Q: The target is a TonB C-terminal domain-containing protein from a candidate division NC10 bacterium.

Target sequence: MGRAVFMCCCVLLAVAPQAARAQSYQQNSDGLVSVTAKKVVDPQGVAFDVCAQLMRQERVGALQVRLNLWKASGGLVRQLSSVLHPEIAIPVCQRIQVPPETGYFGRWEVARFHFLREHAPHRAGRLANAG

Starting minibinder: GYISIKELRKKAKELGISKRIARDVILASKEDAEEGIKDPFEIHFQLEDGTKLKVIKDFQEPDKVKLTFILIDKNGKQTEETYYVDLSEEDEEE

Modelled complex:
């Protein structure tokens, strides 16, 4: 008789050995916004779930989040960006697909995130405060 | 040739892209130009009607960018438009 129980093995645990790189959590220097990014693999390919949340009530505009994807050997493979409008109540999220022609990448990171200059004030202090 | 930011806003409106999203595209492009960062990869936006917008930026010169707009509706239908934009011509309220 076959041992179908073998199908219960946790083969799905082969998520990259960089468990810390399966997710990323960051805040900007003044703690105004937090960003989470998570690599997702499904039958259609590789995507990233990028989320942002305001940590205190503030009038803000668009947030650009930039991801870098690298070969295991260290060369830059691709840059991706997501533009979000974060809120305080819950994270605002966007799934971005990695273009299939990207090929293999060995690691990734949230390289930077910042509010677009649209909220750089004609009042001279806003961008410095947000940064 | 290259179109102005004002003309780009008109083109985006014709594609159904809101004023807010068009402004975000322009601002992101201006910031990349000022930082000297070339971002030939995609920027992703979610429109209010569920349409996805992907913008591919490919700087030809420091203030001249090729923008490829890819609109993907909820049914997966894609529309692609390409514009060459001169970012050096500022709006009145830079």
């Amino acid at each position: 008789m076959g041992r179908a129980v073998f199908m219960c093995c946790c083969v799905l645990l082969a998520v990259a050995p960089q468990a810390a790189r399966a997710q990323s959590y960051q805040q900007n220097s003044d703690g105004l916004v937090s960003v989470t990014a998570k690599k997702v693999v499904d039958p259609q390919g590789v995507a990233f779930d990028v989320c942002a949340q305001l940590m205190r009530q503030e009038r803000v505009g668009a947030l650009q989040v930039r991801l870098n994807l690298w070969k295991a050997s260290g060369g830059l493979v691709r840059q991706l960006s997501s533009v979000l409008h974060p809120e305080i109540a819950i994270p605002v999220c966007q799934r971005i697909q990695v273009p299939p022609e990207t090929g293999y990448f060995g690691r990734w990171e949230v390289a930077r995130f910042h509010f677009l200059r649209e909220h750089a004030p004609h009042r001279a202090g806003r961008l410095a405060n947000a940064g | 040739g290259y179109i102005s930011i004002k003309e780009l806003r008109k083109k985006a409106k014709e594609l159904g892209i809101s004023k807010r999203i068009a402004r975000d595209v322009i601002l992101a492009s201006k910031e990349d130009a000022e930082e000297g960062i070339k971002d030939p990869f995609e920027i992703h936006f979610q429109l209010e009607d569920g349409t996805k917008l992907k913008v591919i930026k490919d700087f030809q010169e420091p203030d001249k960018v090729k923008l490829t707009f890819i609109l993907i509706d909820k049914n997966g239908k894609q529309t692609e438009e390409t514009y060459y934009v001169d970012l050096s011509e500022e709006d009145e309220e830079e």

How does this design sit?

A: All structures and binding outcomes here are computed predictions, not measurements. Residues named below 60 are the binder's, and those above are the target's.

The binder's second helix lies across target V83, H85, H114 and L116, with salt bridges to R66, R112, R117 and E118. Its first strand pairs with a target strand, backbone to backbone, through E42 and H44. This design is the first template, and any variant that ranks higher replaces it.

Q: What does E31I+I37D do?

A: On the helix, E31 hydrogen-bonds to target H114 and rests against L116, while loop residue I37 grazes R66. Predicted binding is essentially unchanged. I31 keeps the packing but loses the hydrogen bond, and D37 forms salt bridges with R66 and R112, so loss and gain may cancel.

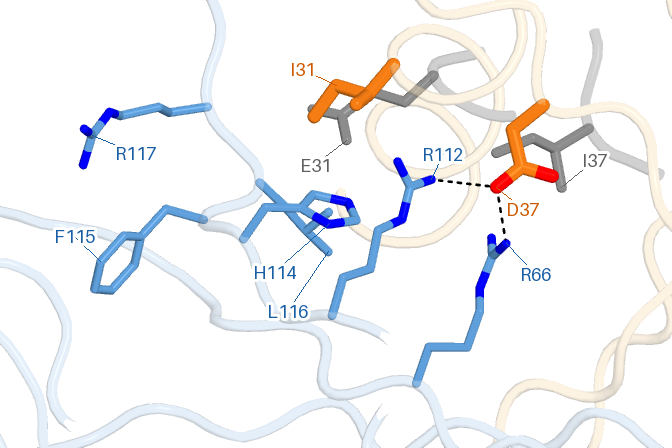
E31I+I37D near target R66, R112, H114 and L116, with old side chains gray, new ones orange and target residues blue. Each close-up shows one of several predicted models, with close polar atoms joined by dashes; the discussion ignores those that don't recur across predictions.

Q: And E42P?

A: E42 pairs with the backbone of target S81 and touches P99. The variant ranks lower and has no reliable pose. Proline lacks a backbone NH, which probably disrupts strand pairing.

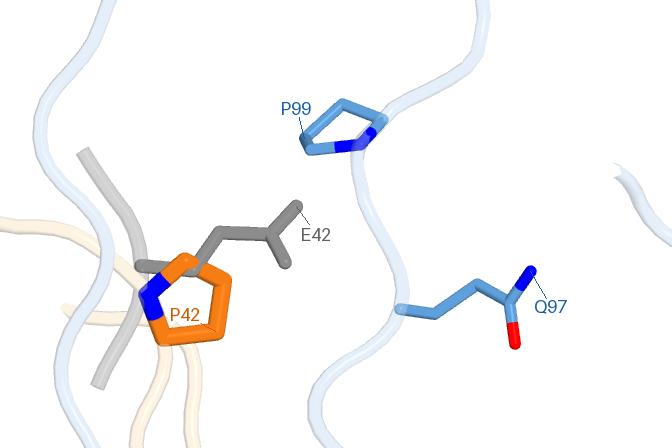
E42P near target Q97 and P99.

Q: What about R23Y+E31I?

A: Helix residue R23 forms a salt bridge with target E118, and E31 bonds to H114. Predicted affinity falls, and the binder's placement is uncertain. Neither replacement can make the original interaction, which may be why.

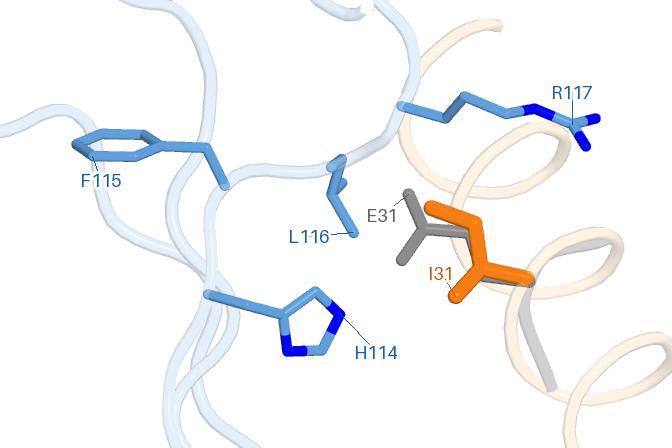
E31I overlaid on the earlier pose, near target H114 and L116.

Q: How does E31S fare?

A: It replaces the same glutamate, between target H114 and L116. Predicted binding is improved, making this the template. S31 keeps the H114 hydrogen bond, and the pose shifts, bringing F41 against R66 and E42 into a salt bridge with R78. A smaller polar residue may let the binder settle better.

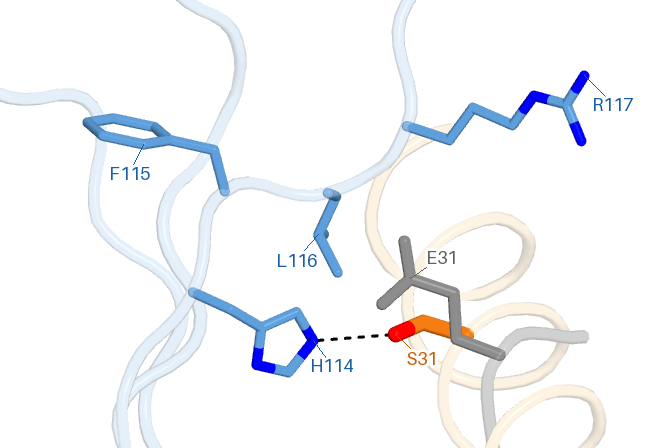
E31S beside target H114 and L116.

Q: What happens with R20V?

A: R20, on the helix, lies against target H85 and hydrogen-bonds to it. The ranking holds about level. Valine only brushes H85, suggesting that bond is dispensable.

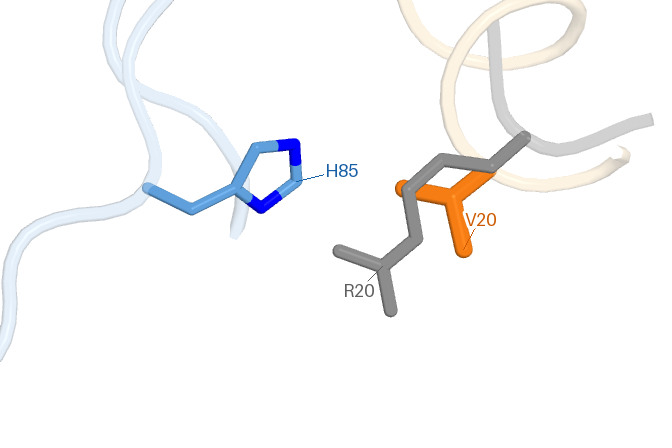
R20V beside target H85.

Q: And E42K+I43V?

A: E42 bridges to target R78 and touches L80, while its strand neighbor I43 grazes Q64, S81 and V83. Predicted affinity falls sharply, with no dependable pose. Repulsion between lysine and R78 is plausible, though I43V may contribute.

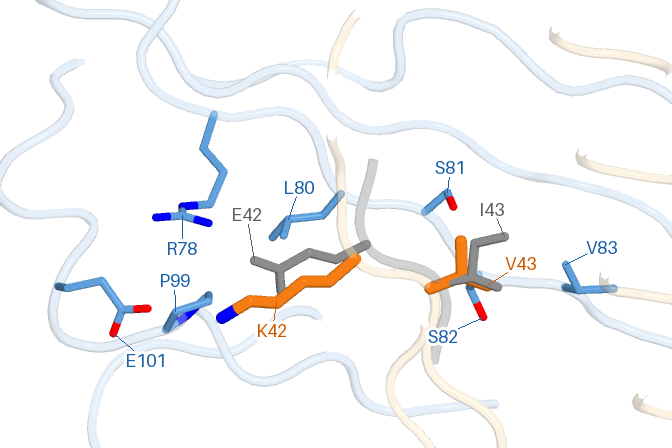
E42K+I43V overlaid on the earlier pose, near target R78, S81 and V83.

Q: What comes of L27S+I37R?

A: Helix residue L27 rests on target L116, and I37 skims R66 and R112. This trial ranks lower. S27 still meets L116, and R37 bonds to Q79 but sits against R66. Like charges, or less hydrophobic cover for L116, could be responsible.

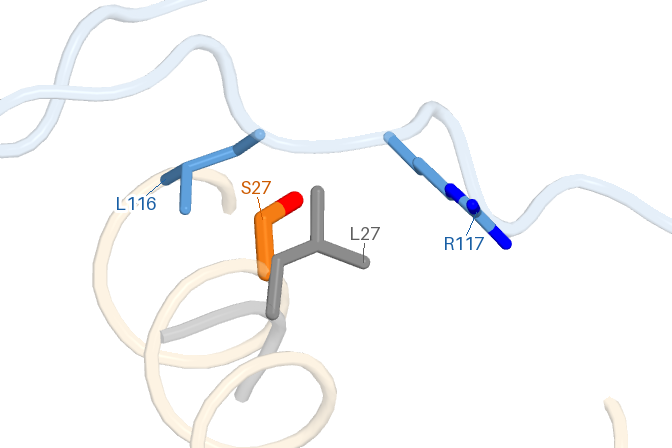
L27S beside target L116 and R117.

Q: How about E42T+I43N?

A: E42 holds target R78 and pairs with S81, which I43 touches lightly. Predicted binding is reduced. T42 maintains strand pairing and N43 bonds to S81, but these apparently cannot make up for the lost salt bridge or hydrophobic side chain.

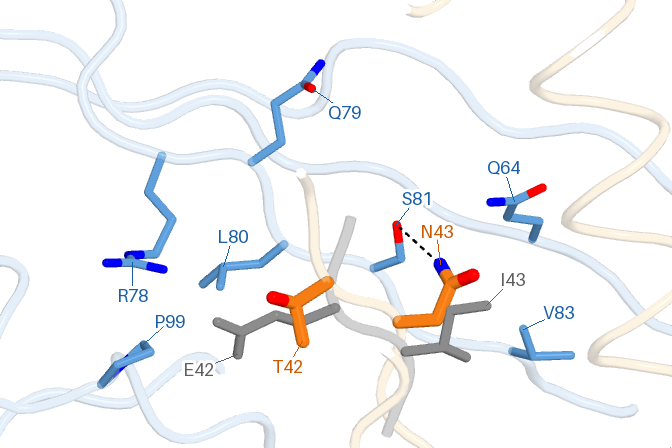
E42T+I43N near target R78, Q79 and S81.

Q: What does D24N+F45K do?

A: D24 on the helix and F45 on the strand both contact target V83, and D24 also hydrogen-bonds to H85. The variant ranks far lower and cannot be placed reliably. Altering the H85 partner or putting a charge beside V83 might be the cause.

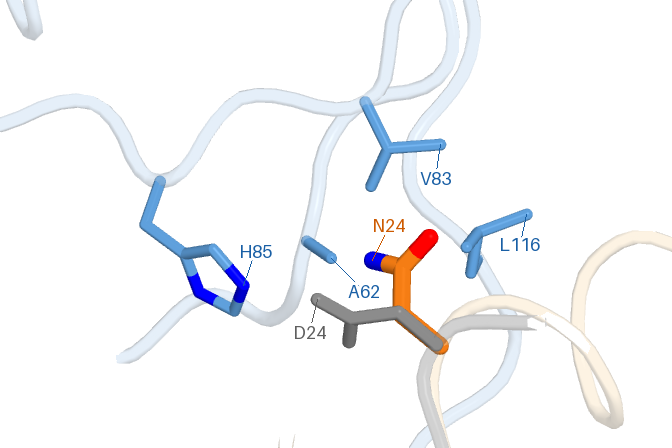
D24N overlaid on the earlier pose, near target V83 and H85.

Q: And F45T?

A: This removes the ring lying against target V83. Predicted binding is about the same. T45 merely grazes Q94, while R23 regains its E118 salt bridge and A28 loses its packing against L116. The ring seems optional.

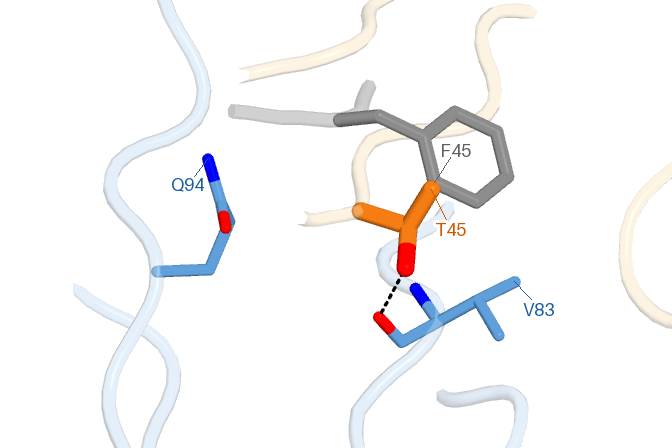
F45T near target V83 and Q94.

Q: What about R23K+D24N?

A: In the template, R23 only skims target R117 and E118, whereas D24 engages V83 and H85. Predicted affinity falls steeply, leaving no trustworthy pose. Both trials containing D24N fare badly, which suggests the aspartate matters, although neither isolates it.

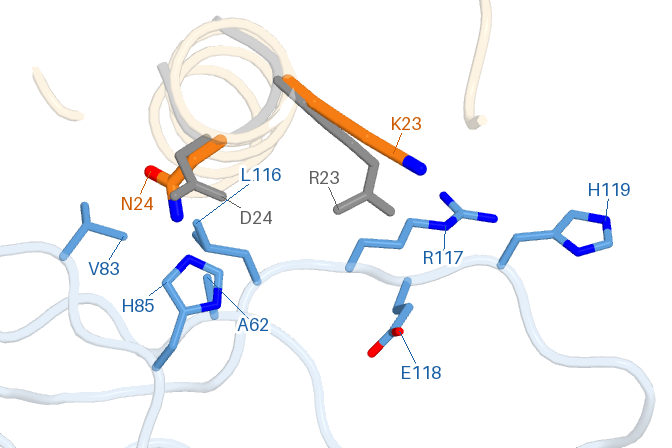
R23K+D24N overlaid on the earlier pose, near target H85 and E118.

Q: How does F41I+E42D fare?

A: Strand residue F41 leans on target R66 and Q79, and E42 engages R78, L80 and S81. Predicted binding is greatly improved, and this becomes the template. I41 adds contact with S81, while D42 keeps the R78 bridge and extends backbone pairing to Q79. Elsewhere, R23 bridges to E118 and K57 bonds to Q64. Longer strand pairing may explain the gain, but neither edit can be credited alone.

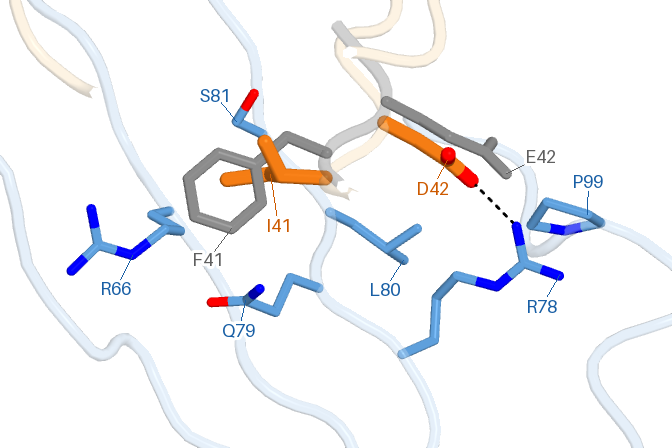
F41I+E42D near target R66, R78, Q79 and S81.

Q: And A28N+P40E?

A: Helix residue A28 lightly touches target Q64, V83 and L116, and P40, on the strand, brushes Q79. The design ranks far lower, with no reliable placement. Asparagine may suit that largely hydrophobic patch poorly, or proline may help shape the strand.

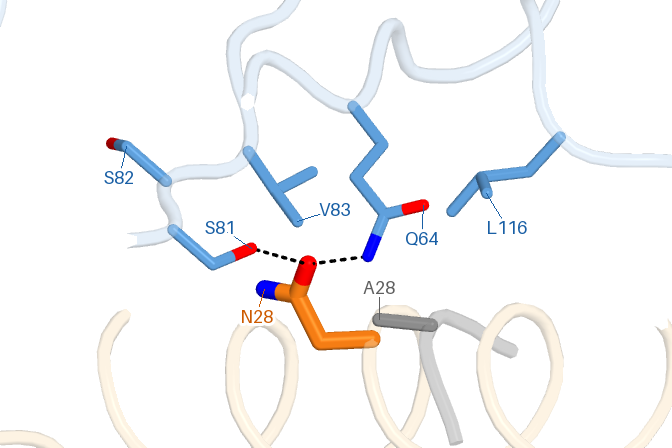
A28N near target Q64, V83 and L116.

Q: What happens with D42E+K57E?

A: D42 bridges to target R78, and K57, on the second strand, bonds to Q64. Predicted affinity rises, giving a new template. E42 keeps the backbone pairing and touches P99 but loses the R78 bridge, while E57 has no stable target contact. H44 now pairs with V83 and I43 meets S81, so a better-seated strand may outweigh the losses.

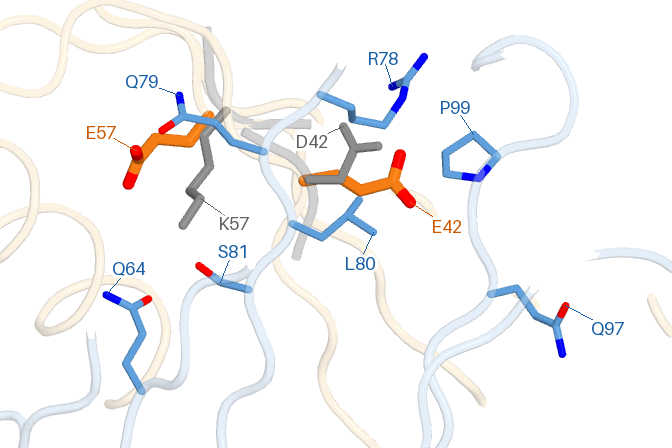
D42E+K57E near target Q64, R78, S81 and P99.

Q: How about E35L+H44L?

A: Helix residue E35 bridges to target R66 and R112. H44 pairs with S81 and V83 and touches I96. Predicted binding is greatly reduced. L44 preserves that pairing, though not a backbone bond to Q94, and L35 simply rests against R112. The missing salt bridges are a likely cause, but H44L may share the blame.

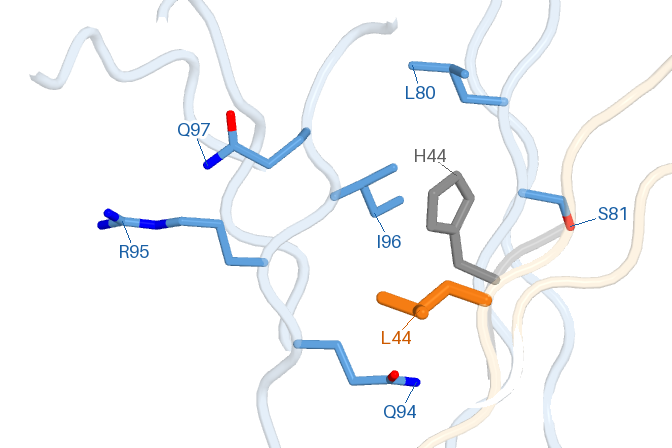
H44L near target S81, Q94 and I96.

Q: And L27F+E34D?

A: L27 lies along target L116, R117 and E118, and E34, also on the helix, grazes R117. Predicted affinity hardly moves. F27 still covers L116 and R117, and D34 has no lasting contact, so little of importance seems to change.

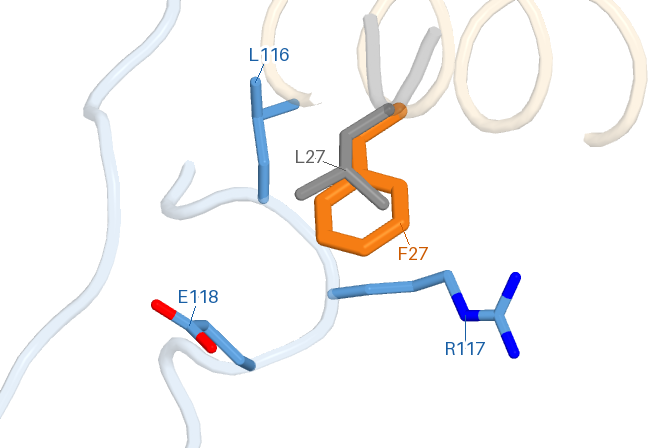
L27F beside target L116, R117 and E118.

Q: What does R20Y+A28L do?

A: R20 rests on target H85, and A28 on L116. The variant ranks lower. Y20 makes no steady contact, and L28 reaches Q64 as well as L116. Three helix contacts disappear: R23 with E118, D24 with V83 and D32 with Q64. The added bulk may displace the helix.

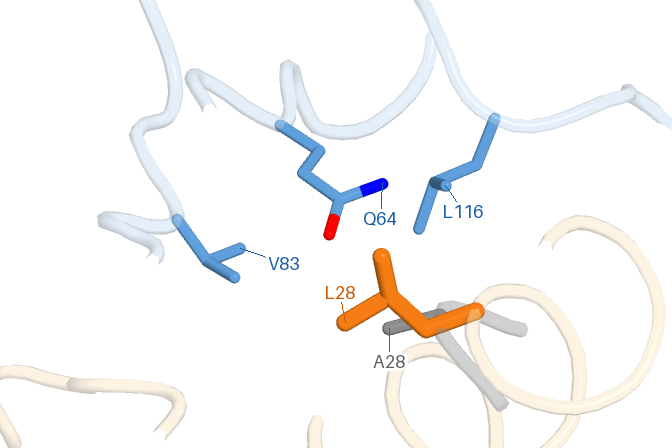
A28L near target Q64, V83 and L116.

Q: What about A28V+I37V?

A: A28 meets target L116, and I37 skims R66 and Q79. Predicted binding is roughly unchanged, so the template stays. V28 keeps the L116 contact and V37 still grazes R66, suggesting both modest changes fit.

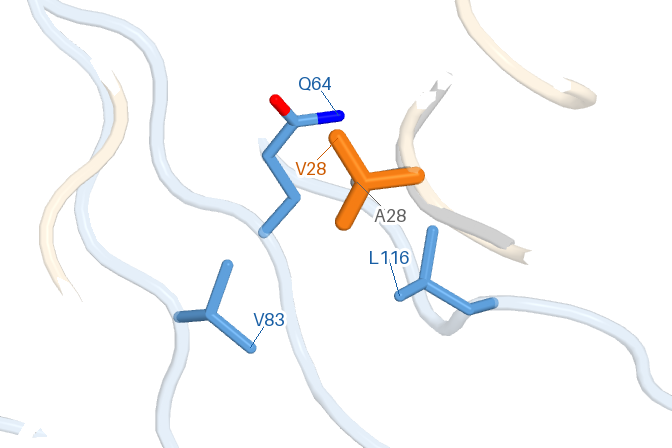
A28V near target Q64, V83 and L116.

Q: Which design is best overall?

A: The one carrying E31S+F41I+K57E, with position 42 back to glutamate. It ranks far higher than the start, and its interface is confidently predicted.

Final sequence: GYISIKELRKKAKELGISKRIARDVILASKSDAEEGIKDPIEIHFQLEDGTKLKVIEDFQEPDKVKLTFILIDKNGKQTEETYYVDLSEEDEEE

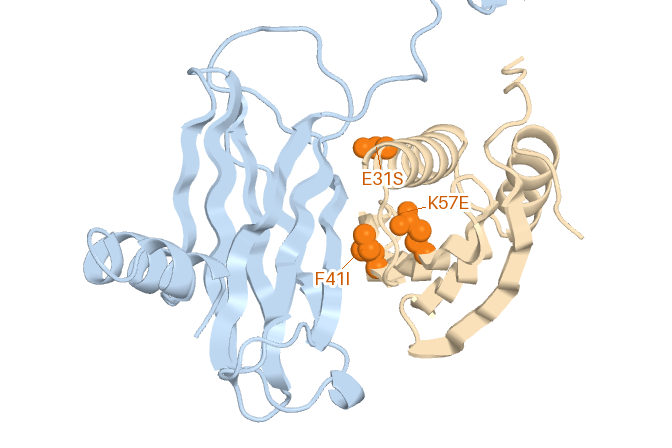
The final complex, with the target pale blue, the binder pale orange and side chains that differ from the start as orange spheres.

Q: What does this target want from a binder?

A: The predictions favor a strand at binder positions 41 to 44 that pairs with target Q79, S81 and V83. The best designs have isoleucine at 41 and an acidic residue at 42, though a salt bridge to R78 is not essential.

On the helix, they favor a small hydrogen-bonding residue at 31 for target H114. Paired edits also point, less firmly, to aspartate at 24 for H85, glutamate at 35 for R66 and R112, and hydrophobic residues over L116, large at 27 and small at 28. Binder positions 20 and 45 tolerate smaller side chains.

The predictions argue against proline at 42 and, more tentatively, against positive charges at 37 or 42 near the target's arginines, leucine or asparagine at 28, and removing the acids at 24 and 35.